Side-chain recognition between a nanobody and a C2 domain-containing protein

Target, a C2 domain-containing protein from Artiodactyla: MELERKRRGEKFADKKPKVQLAISYKDAKLTILVKHMKNIHLPDGSAPSAHVEFYLLPYPSEARRRKTKSVPKCTDPTYNEIVVYDEVTELQGHVLMLIVKSKTTFVGAINIQLCSVTLNEEKWYPLGNSII

Starting nanobody (VHH): QVQLVETGGGLVQAGGSLRLSCAASGNISSFNILGWYRQAPGKQRELVAAIIGERITVYADSVQGRFTISRDNAKNAVYLQMNSLTPEDTAVYFCNAQRFLAGRNFWEPAYWGQGTQVTVSS

Predicted structure:
């Protein structure tokens, strides 16, 4: 009983937050399909009202920020949204920065080097607890 | 190699304020991400605040509205203004910098300071 409860608790704690994307690139247009997220939580363990923000490094700016809608109070939201960056003349030297927020609260992040991505593939990306 | 040195930590009463400074030995304008992290005894290091590029800021929920991150490229410095401090803010605070070398398609290993202690007494 005690050991089984501990293992069950550890099993639930091992569910990692992640986001499902498909990234495509054609004619200097970078397109990100944002599909789903799983296991996302606020720091207090409750369900966030999450949206996703995107920045394109090395030159991030507010004018080039892209955002999804917010999905209220959901740990496993579905977006099925497309985010577009035009005039991306090459993938080398660019990083797609993805930050998940609930209102102004940080939830998770990942940096994706675009030259390393398998294009046109739906893939789950892990979300980290920092912007590293 | 860039070195980061934090200053401004110390002992402060609850409700008080502190301003942390992080001096960089090199040109800070080349960094894509600058930030502050903290670690309390027995806990994992956590994000406090970050600045992406020149003006884009991100804050942990626990410090939102109380803390302000800023950068000064002319002084090669990053700051954390901490207001309305509580004992839960007691930790070692670390400055962090991250740089993506676009020409080499390569993240440098993250740069960390050695940390400065902040202790908030009740």
């Amino acid at each position: 009983m005690e050991l089984e409860r501990k293992r069950r608790g550890e099993k639930f704690a091992d569910k990692k937050p992640k986001v499902q994307l498909a990234i495509s690139y054609k004619d200097a247009k970078l397109t990100i399909l944002v599909k789903h997220m799983k296991n996302i939580h606020l720091p207090d363990g409750s369900a966030p009202s999450a949206h996703v923000e995107f920045y394109l490094l090395p030159y991030p700016s507010e004018a080039r920020r892209r955002k999804t809608k917010s999905v209220p109070k959901c740990t496993d939201p579905t977006y099925n949204e497309i985010v577009v960056y035009d005039e991306v003349t090459e993938l080398q030297g660019h990083v797609l920065m993805l930050i998940v927020k609930s209102k102004t609260t940080f939830v998770g992040a990942i940096n994706i080097q675009l030259c390393s991505v398998t294009l046109n593939e739906e893939k789950w990306y892990p979300l980290g607890n920092s912007i590293i | 190699q860039v070195q980061l040195v934090e200053t401004g930590g110390g002992l402060v009463q609850a409700g008080g304020s502190l301003r942390l400074s992080c001096a960089a030995s090199g040109n800070i304008s080349s960094f894509n991400i600058l930030g502050w992290y903290r670690q309390a005894p027995g806990k994992q290091r956590e994000l406090v605040a970050a600045i992406i590029g020149e003006r884009i800021t991100v804050y942990a929920d626990s410090v939102q509205g109380r803390f302000t991150i800023s950068r000064d490229n002319a002084k090669n410095a990053v700051y954390l203004q901490m207001n309305s401090l509580t004992p839960e803010d007691t930790a070692v605070y670390f400055c962090n910098a991250q740089r993506f070398l676009a020409g080499r398609n390569f993240w440098e290993p993250a740069y960390w300071g050695q940390g400065t202690q902040v202790t908030v007494s009740s």

In the starting complex, the nanobody covered a largely nonpolar patch of the target, including Tyr55, Leu57, Val95, Met97, Phe106 and Ile131. Its CDR2 reached the target loop around Pro60, and its CDR3 lay against Gln92, Gly93 and Gln113. Residues are numbered sequentially along each chain, not by an antibody scheme.

All structures and effects described here were computed, and none was measured in a laboratory. Each mutant carried substitutions in the nanobody and was compared with the working design, the best found up to that point.

1. N32L + I56Y altered CDR1 and CDR2 together. Asn32 had grazed the target's Leu57 and Pro58, while Ile56 had rested on its Tyr55, Pro60 and Ser61. Predicted binding was greatly reduced. No reliable binding arrangement emerged, and although tyrosine may have been too bulky, neither substitution could be blamed individually.

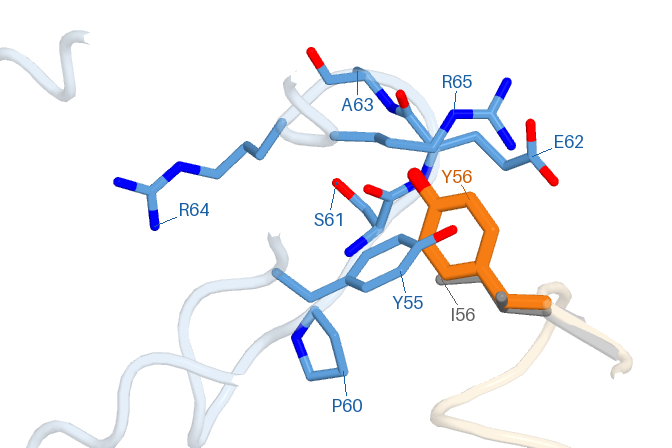
I56Y near target Tyr55, Pro60 and Ser61, with the old side chain gray, the new one orange and target residues blue. These views use one predicted model apiece and draw its polar contacts as dashes; a bond that most other predictions lack is treated as absent in the text.

2. Q98L replaced a CDR3 glutamine that hydrogen-bonded to the backbone of target Ile131 and touched Ile132. Predicted binding was essentially unchanged, and the mutant was not kept. Leucine made no lasting contact, but the nanobody's Ala50 and Asn96 picked up those two isoleucines, perhaps compensating.

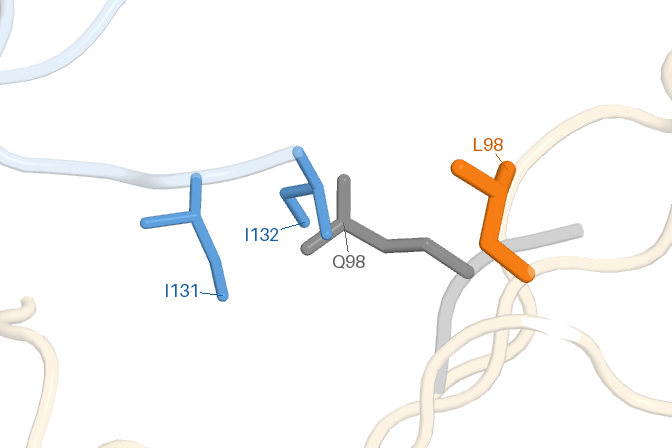
Q98L beside target Ile131 and Ile132.

3. N105G removed a CDR3 side chain that lay against target Gln92 and Cys115 and hydrogen-bonded to the Gly93 backbone. The result was much weaker predicted binding. The nanobody shifted, and its Ile33 lost target Met97 and Ile131. Glycine probably both removed a polar anchor and loosened the loop.

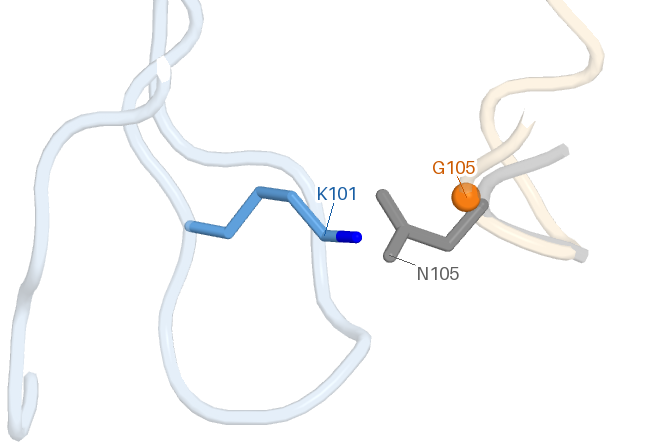
N105G with target Lys101.

4. F100Y added a hydroxyl to the CDR3 ring that sat on target Gly93, Val95 and Gln113. Predicted binding fell sharply. The complex could no longer be modelled with confidence, suggesting that the site lacked room or a hydrogen-bonding partner for the hydroxyl.

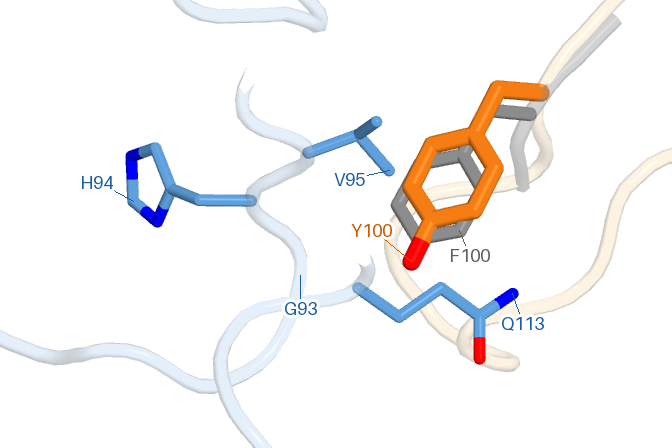
F100Y among target Gly93, His94, Val95 and Gln113.

5. R104L exchanged a CDR3 arginine that had no consistent contact with the target. Predicted binding was improved, and this mutant became the working design. Leucine made no consistent contact either, so the interface did not explain the gain. An effect on loop shape or charge was possible.

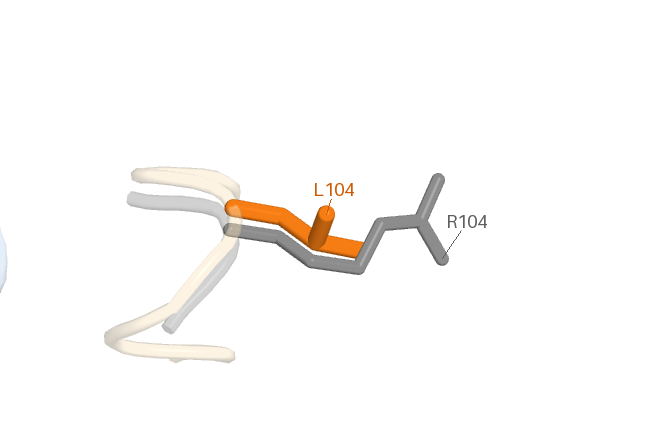
R104L, with no target residue close enough to be drawn.

6. Q98V returned to the glutamine that engaged target Ile131 and Ile132. Predicted binding was far weaker. Valine still touched Ile132, but the nanobody's Tyr37 lost its hydrogen bond to the Ile131 backbone, and its Asn105 left target Cys115. Since leucine had been tolerated, valine's branching close to the backbone seemed a likelier cause than the missing amide.

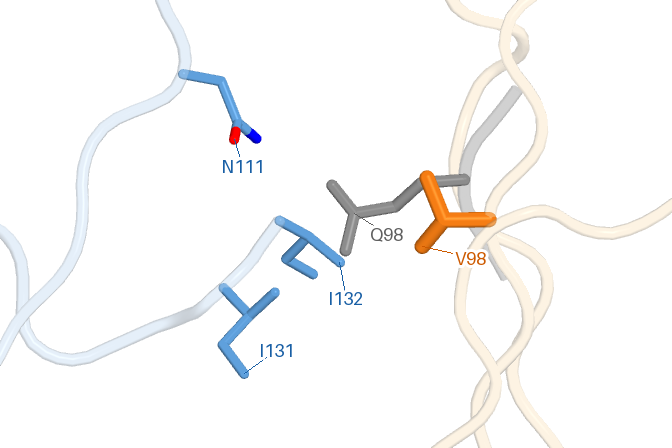
Q98V near target Asn111, Ile131 and Ile132.

7. N32H + T57K changed Asn32, now resting on target Leu57, and CDR2's Thr57, which brushed target Lys101. Predicted binding stayed about the same, so the working design stood. His32 kept the Leu57 contact, and the backbone of Lys57 hydrogen-bonded to Lys101. The nanobody's Ile52 traded target Pro60 for Ile99 and Ile131, while its Tyr37 lost contacts, so gains and losses may have cancelled.

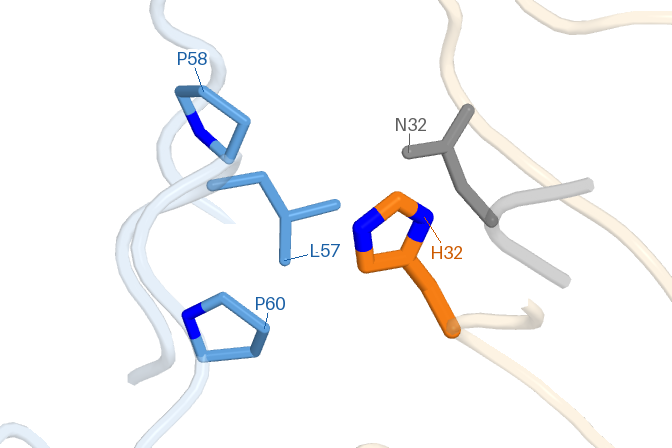
N32H beside target Leu57, Pro58 and Pro60.

8. N105L put a nonpolar side chain of similar size in place of the asparagine that met target Gln92, Gly93 and Cys115. Predicted binding was reduced. Leucine stayed against Gln92, bonding to it through the backbone, but gave up the other two partners, and the nanobody's Ile33 again left Met97 and Ile131. Side-chain polarity appeared to matter here.

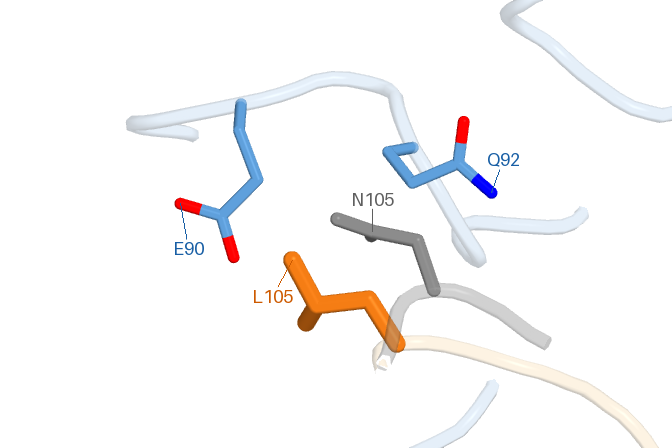
N105L near target Glu90 and Gln92.

9. N105D turned the same asparagine, with the same partners, into its acidic counterpart. Predicted binding was stronger, and the substitution joined R104L in the working design. Aspartate kept all three contacts and added a backbone hydrogen bond to target Gln113, while the backbones of the nanobody's Ala102 and Gly103 bonded to Gln92. A compact polar group probably helped seat the whole loop.

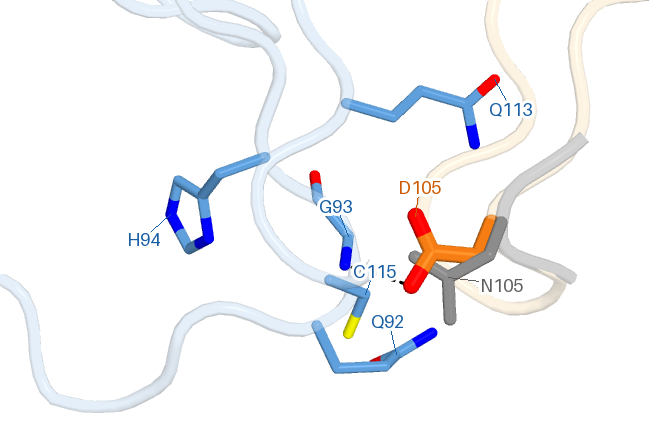
N105D among target Gln92, Gly93, Gln113 and Cys115.

10. N32H + I56L replaced Asn32, lightly touching target Leu57 and Pro58, and Ile56, lying on Tyr55, Pro60 and Ser61. The pair improved predicted binding and was carried forward. His32 lay against target Leu57, Pro58 and Pro60 and hydrogen-bonded to the Pro58 backbone. Leu56 reached target Glu53, Tyr55, Arg65 and Ile99, and the nearby Ile52 gained Tyr55, Ile99 and Ile131. Fuller packing was the likely benefit. N32H had given no gain alongside T57K, but neither substitution was tested alone.

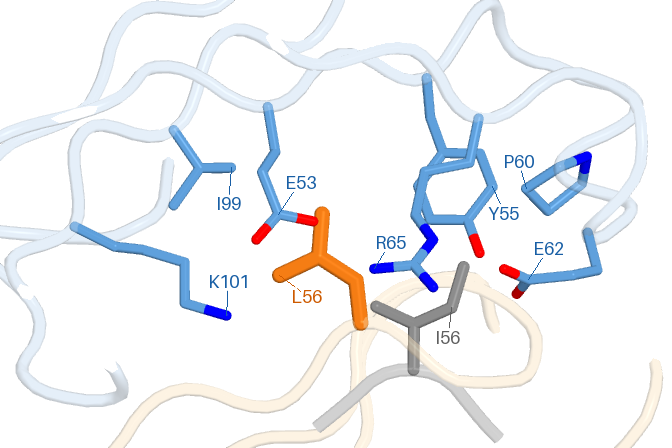
I56L among target Glu53, Tyr55, Arg65 and Ile99.

11. W107Y shrank the CDR3 aromatic that now covered target Leu57, Met97 and Ile132. Predicted binding was greatly reduced. Tyrosine touched only target Gln113, the nanobody slid, and its His32 lost the bond to Pro58. A smaller, more polar ring apparently could not span this nonpolar patch.

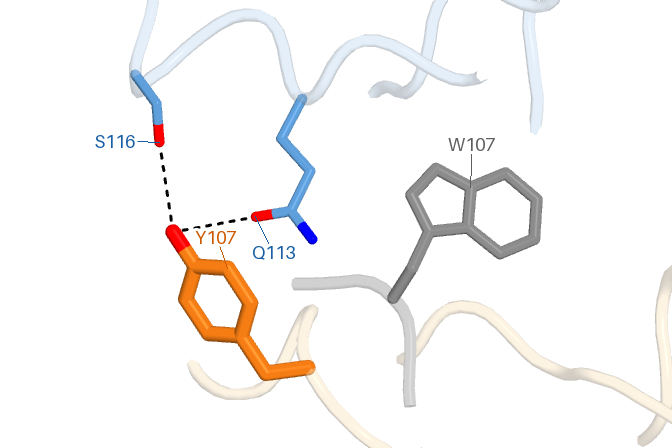
W107Y near target Gln113 and Ser116.

12. H32Y + I52P changed the histidine at target Leu57, Pro58 and Pro60 and the CDR2 isoleucine on Tyr55, Met97, Ile99 and Ile131. Predicted binding dropped steeply, and no dependable complex was obtained. Tyrosine could have crowded the target loop, or proline could have distorted CDR2; the two were not separated.

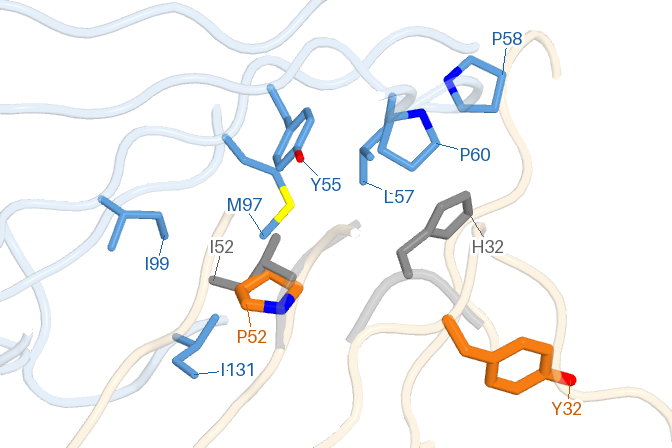
H32Y + I52P near target Tyr55, Leu57, Pro58, Met97 and Ile99.

13. D105Y replaced the aspartate, which by now hydrogen-bonded to target Gln92 and Gln113. Much weaker predicted binding followed. Tyrosine leaned on Gln92 and Gly93 without those bonds, and the nanobody's Ala102 lost Gly93. Taken with glycine and leucine, this suggested a need for a short polar side chain.

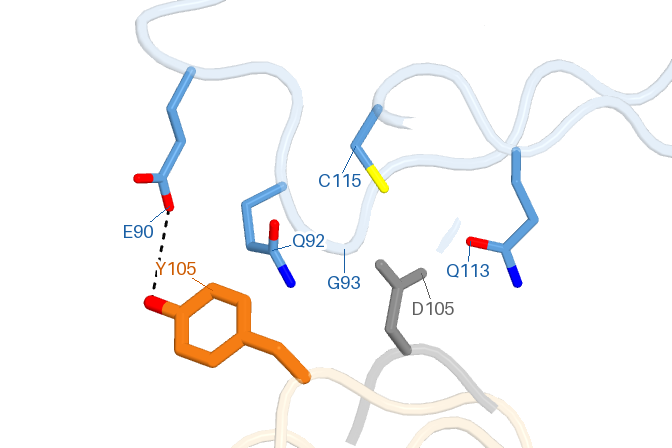
D105Y near target Gln92, Gly93 and Gln113.

14. L56K introduced a positive charge where leucine met target Glu53, Tyr55, Arg65 and Ile99. Predicted binding was far weaker. The nanobody docked differently, with the lysine against target Asn111. Despite the nearby glutamate, the original site probably disfavored a cation beside Arg65 and Ile99.

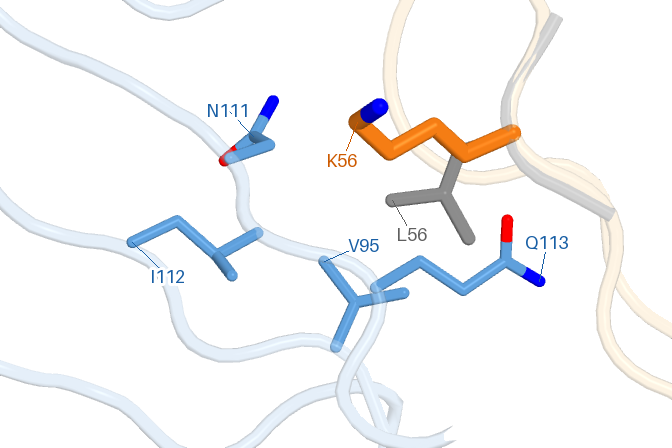
L56K with target Val95, Asn111 and Gln113.

15. L56I + W107P restored isoleucine at that same CDR2 position and removed the tryptophan from target Leu57, Met97 and Ile132. Predicted binding was sharply reduced. In a shifted complex, Ile56 touched target Tyr55, Ser61 and Glu62, while Pro107 scarcely reached Gln113. The earlier W107Y result made loss of the large ring a plausible cause, though the isoleucine may have contributed.

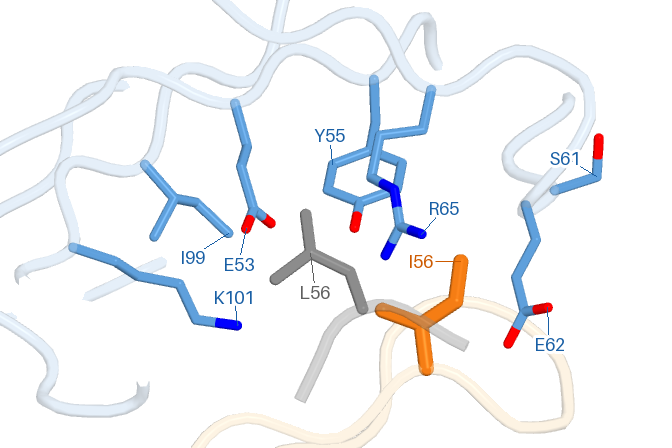
L56I among target Glu53, Tyr55, Ser61, Glu62 and Arg65.

16. F100H placed a smaller, polar ring where phenylalanine contacted target Gly93, His94, Val95 and Gln113. There was a large loss of predicted binding. As with tyrosine, no credible arrangement was found, consistent with a preference for a wholly nonpolar ring.

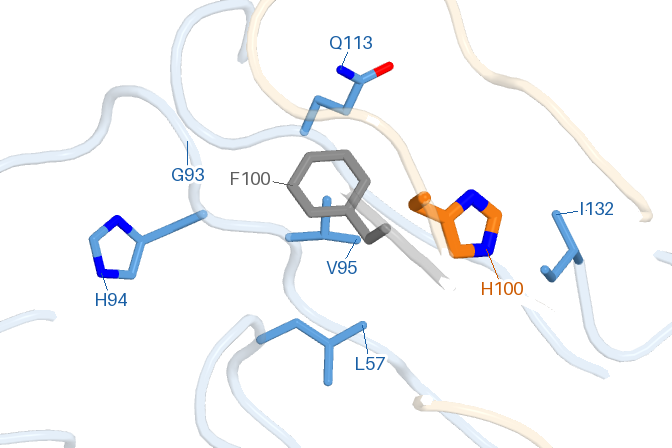
F100H near target Gly93, His94, Val95 and Gln113.

17. F100L + F106Y changed that phenylalanine again, along with CDR3's Phe106, which only skimmed target Gln113. Predicted binding was much weaker. The nanobody took up a different position, with Leu100 on target Ile131 and Tyr106 just reaching Glu62. Loss of the flat ring at position 100 was a reasonable suspect, but was not isolated.

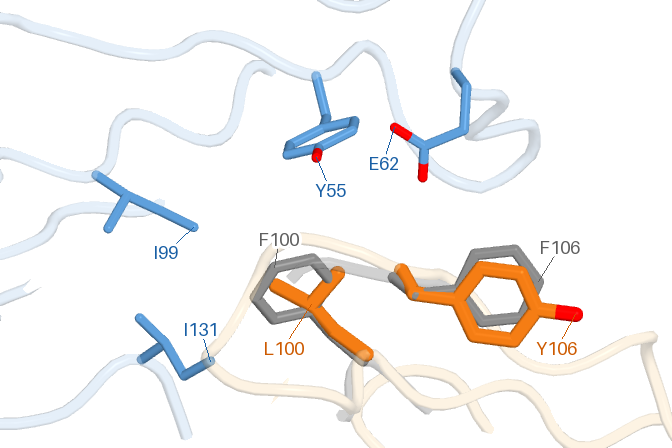
F100L + F106Y with target Tyr55, Glu62, Ile99 and Ile131.

The best design was mutant 10, carrying N32H + I56L + R104L + N105D. Its predicted binding was far stronger than that of the starting nanobody, and its interface was modelled with confidence.

Final nanobody: QVQLVETGGGLVQAGGSLRLSCAASGNISSFHILGWYRQAPGKQRELVAAIIGERLTVYADSVQGRFTISRDNAKNAVYLQMNSLTPEDTAVYFCNAQRFLAGLDFWEPAYWGQGTQVTVSS

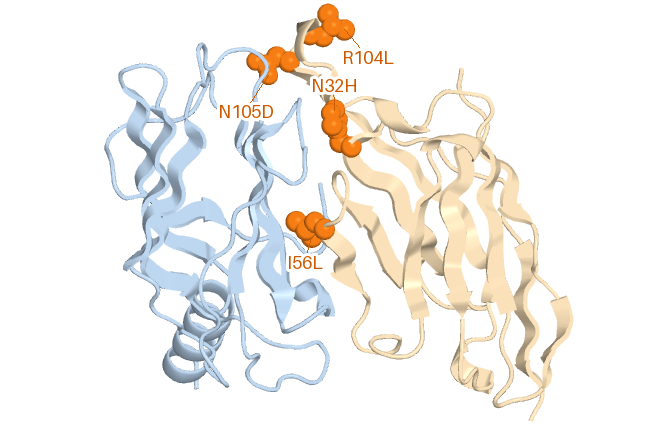
The final complex, with the target pale blue, the nanobody pale orange and side chains that differ from the start as orange spheres.

For this target, the predictions favored a nonpolar core with compact polar contacts at its edge. In CDR3, they called for phenylalanine at position 100 over target Gly93 and Val95, tryptophan at 107 over Leu57 and Met97, and a short polar residue at 105, preferably aspartate, beside Gln92 and Gln113. Leucine was preferred to arginine at 104, for no evident structural reason. Histidine at 32, against the target's Pro58 loop, and leucine at 56, against Tyr55 and Ile99, were favored as a pair. The nanobody's Ile33 and Ile52 completed the modelled core around target Met97 and Ile131, though neither was varied alone.

The predictions argued against polar rings at position 100, a smaller ring at 107, lysine at 56, and glycine, leucine or tyrosine at 105. Position 98 tolerated glutamine or leucine, but not valine.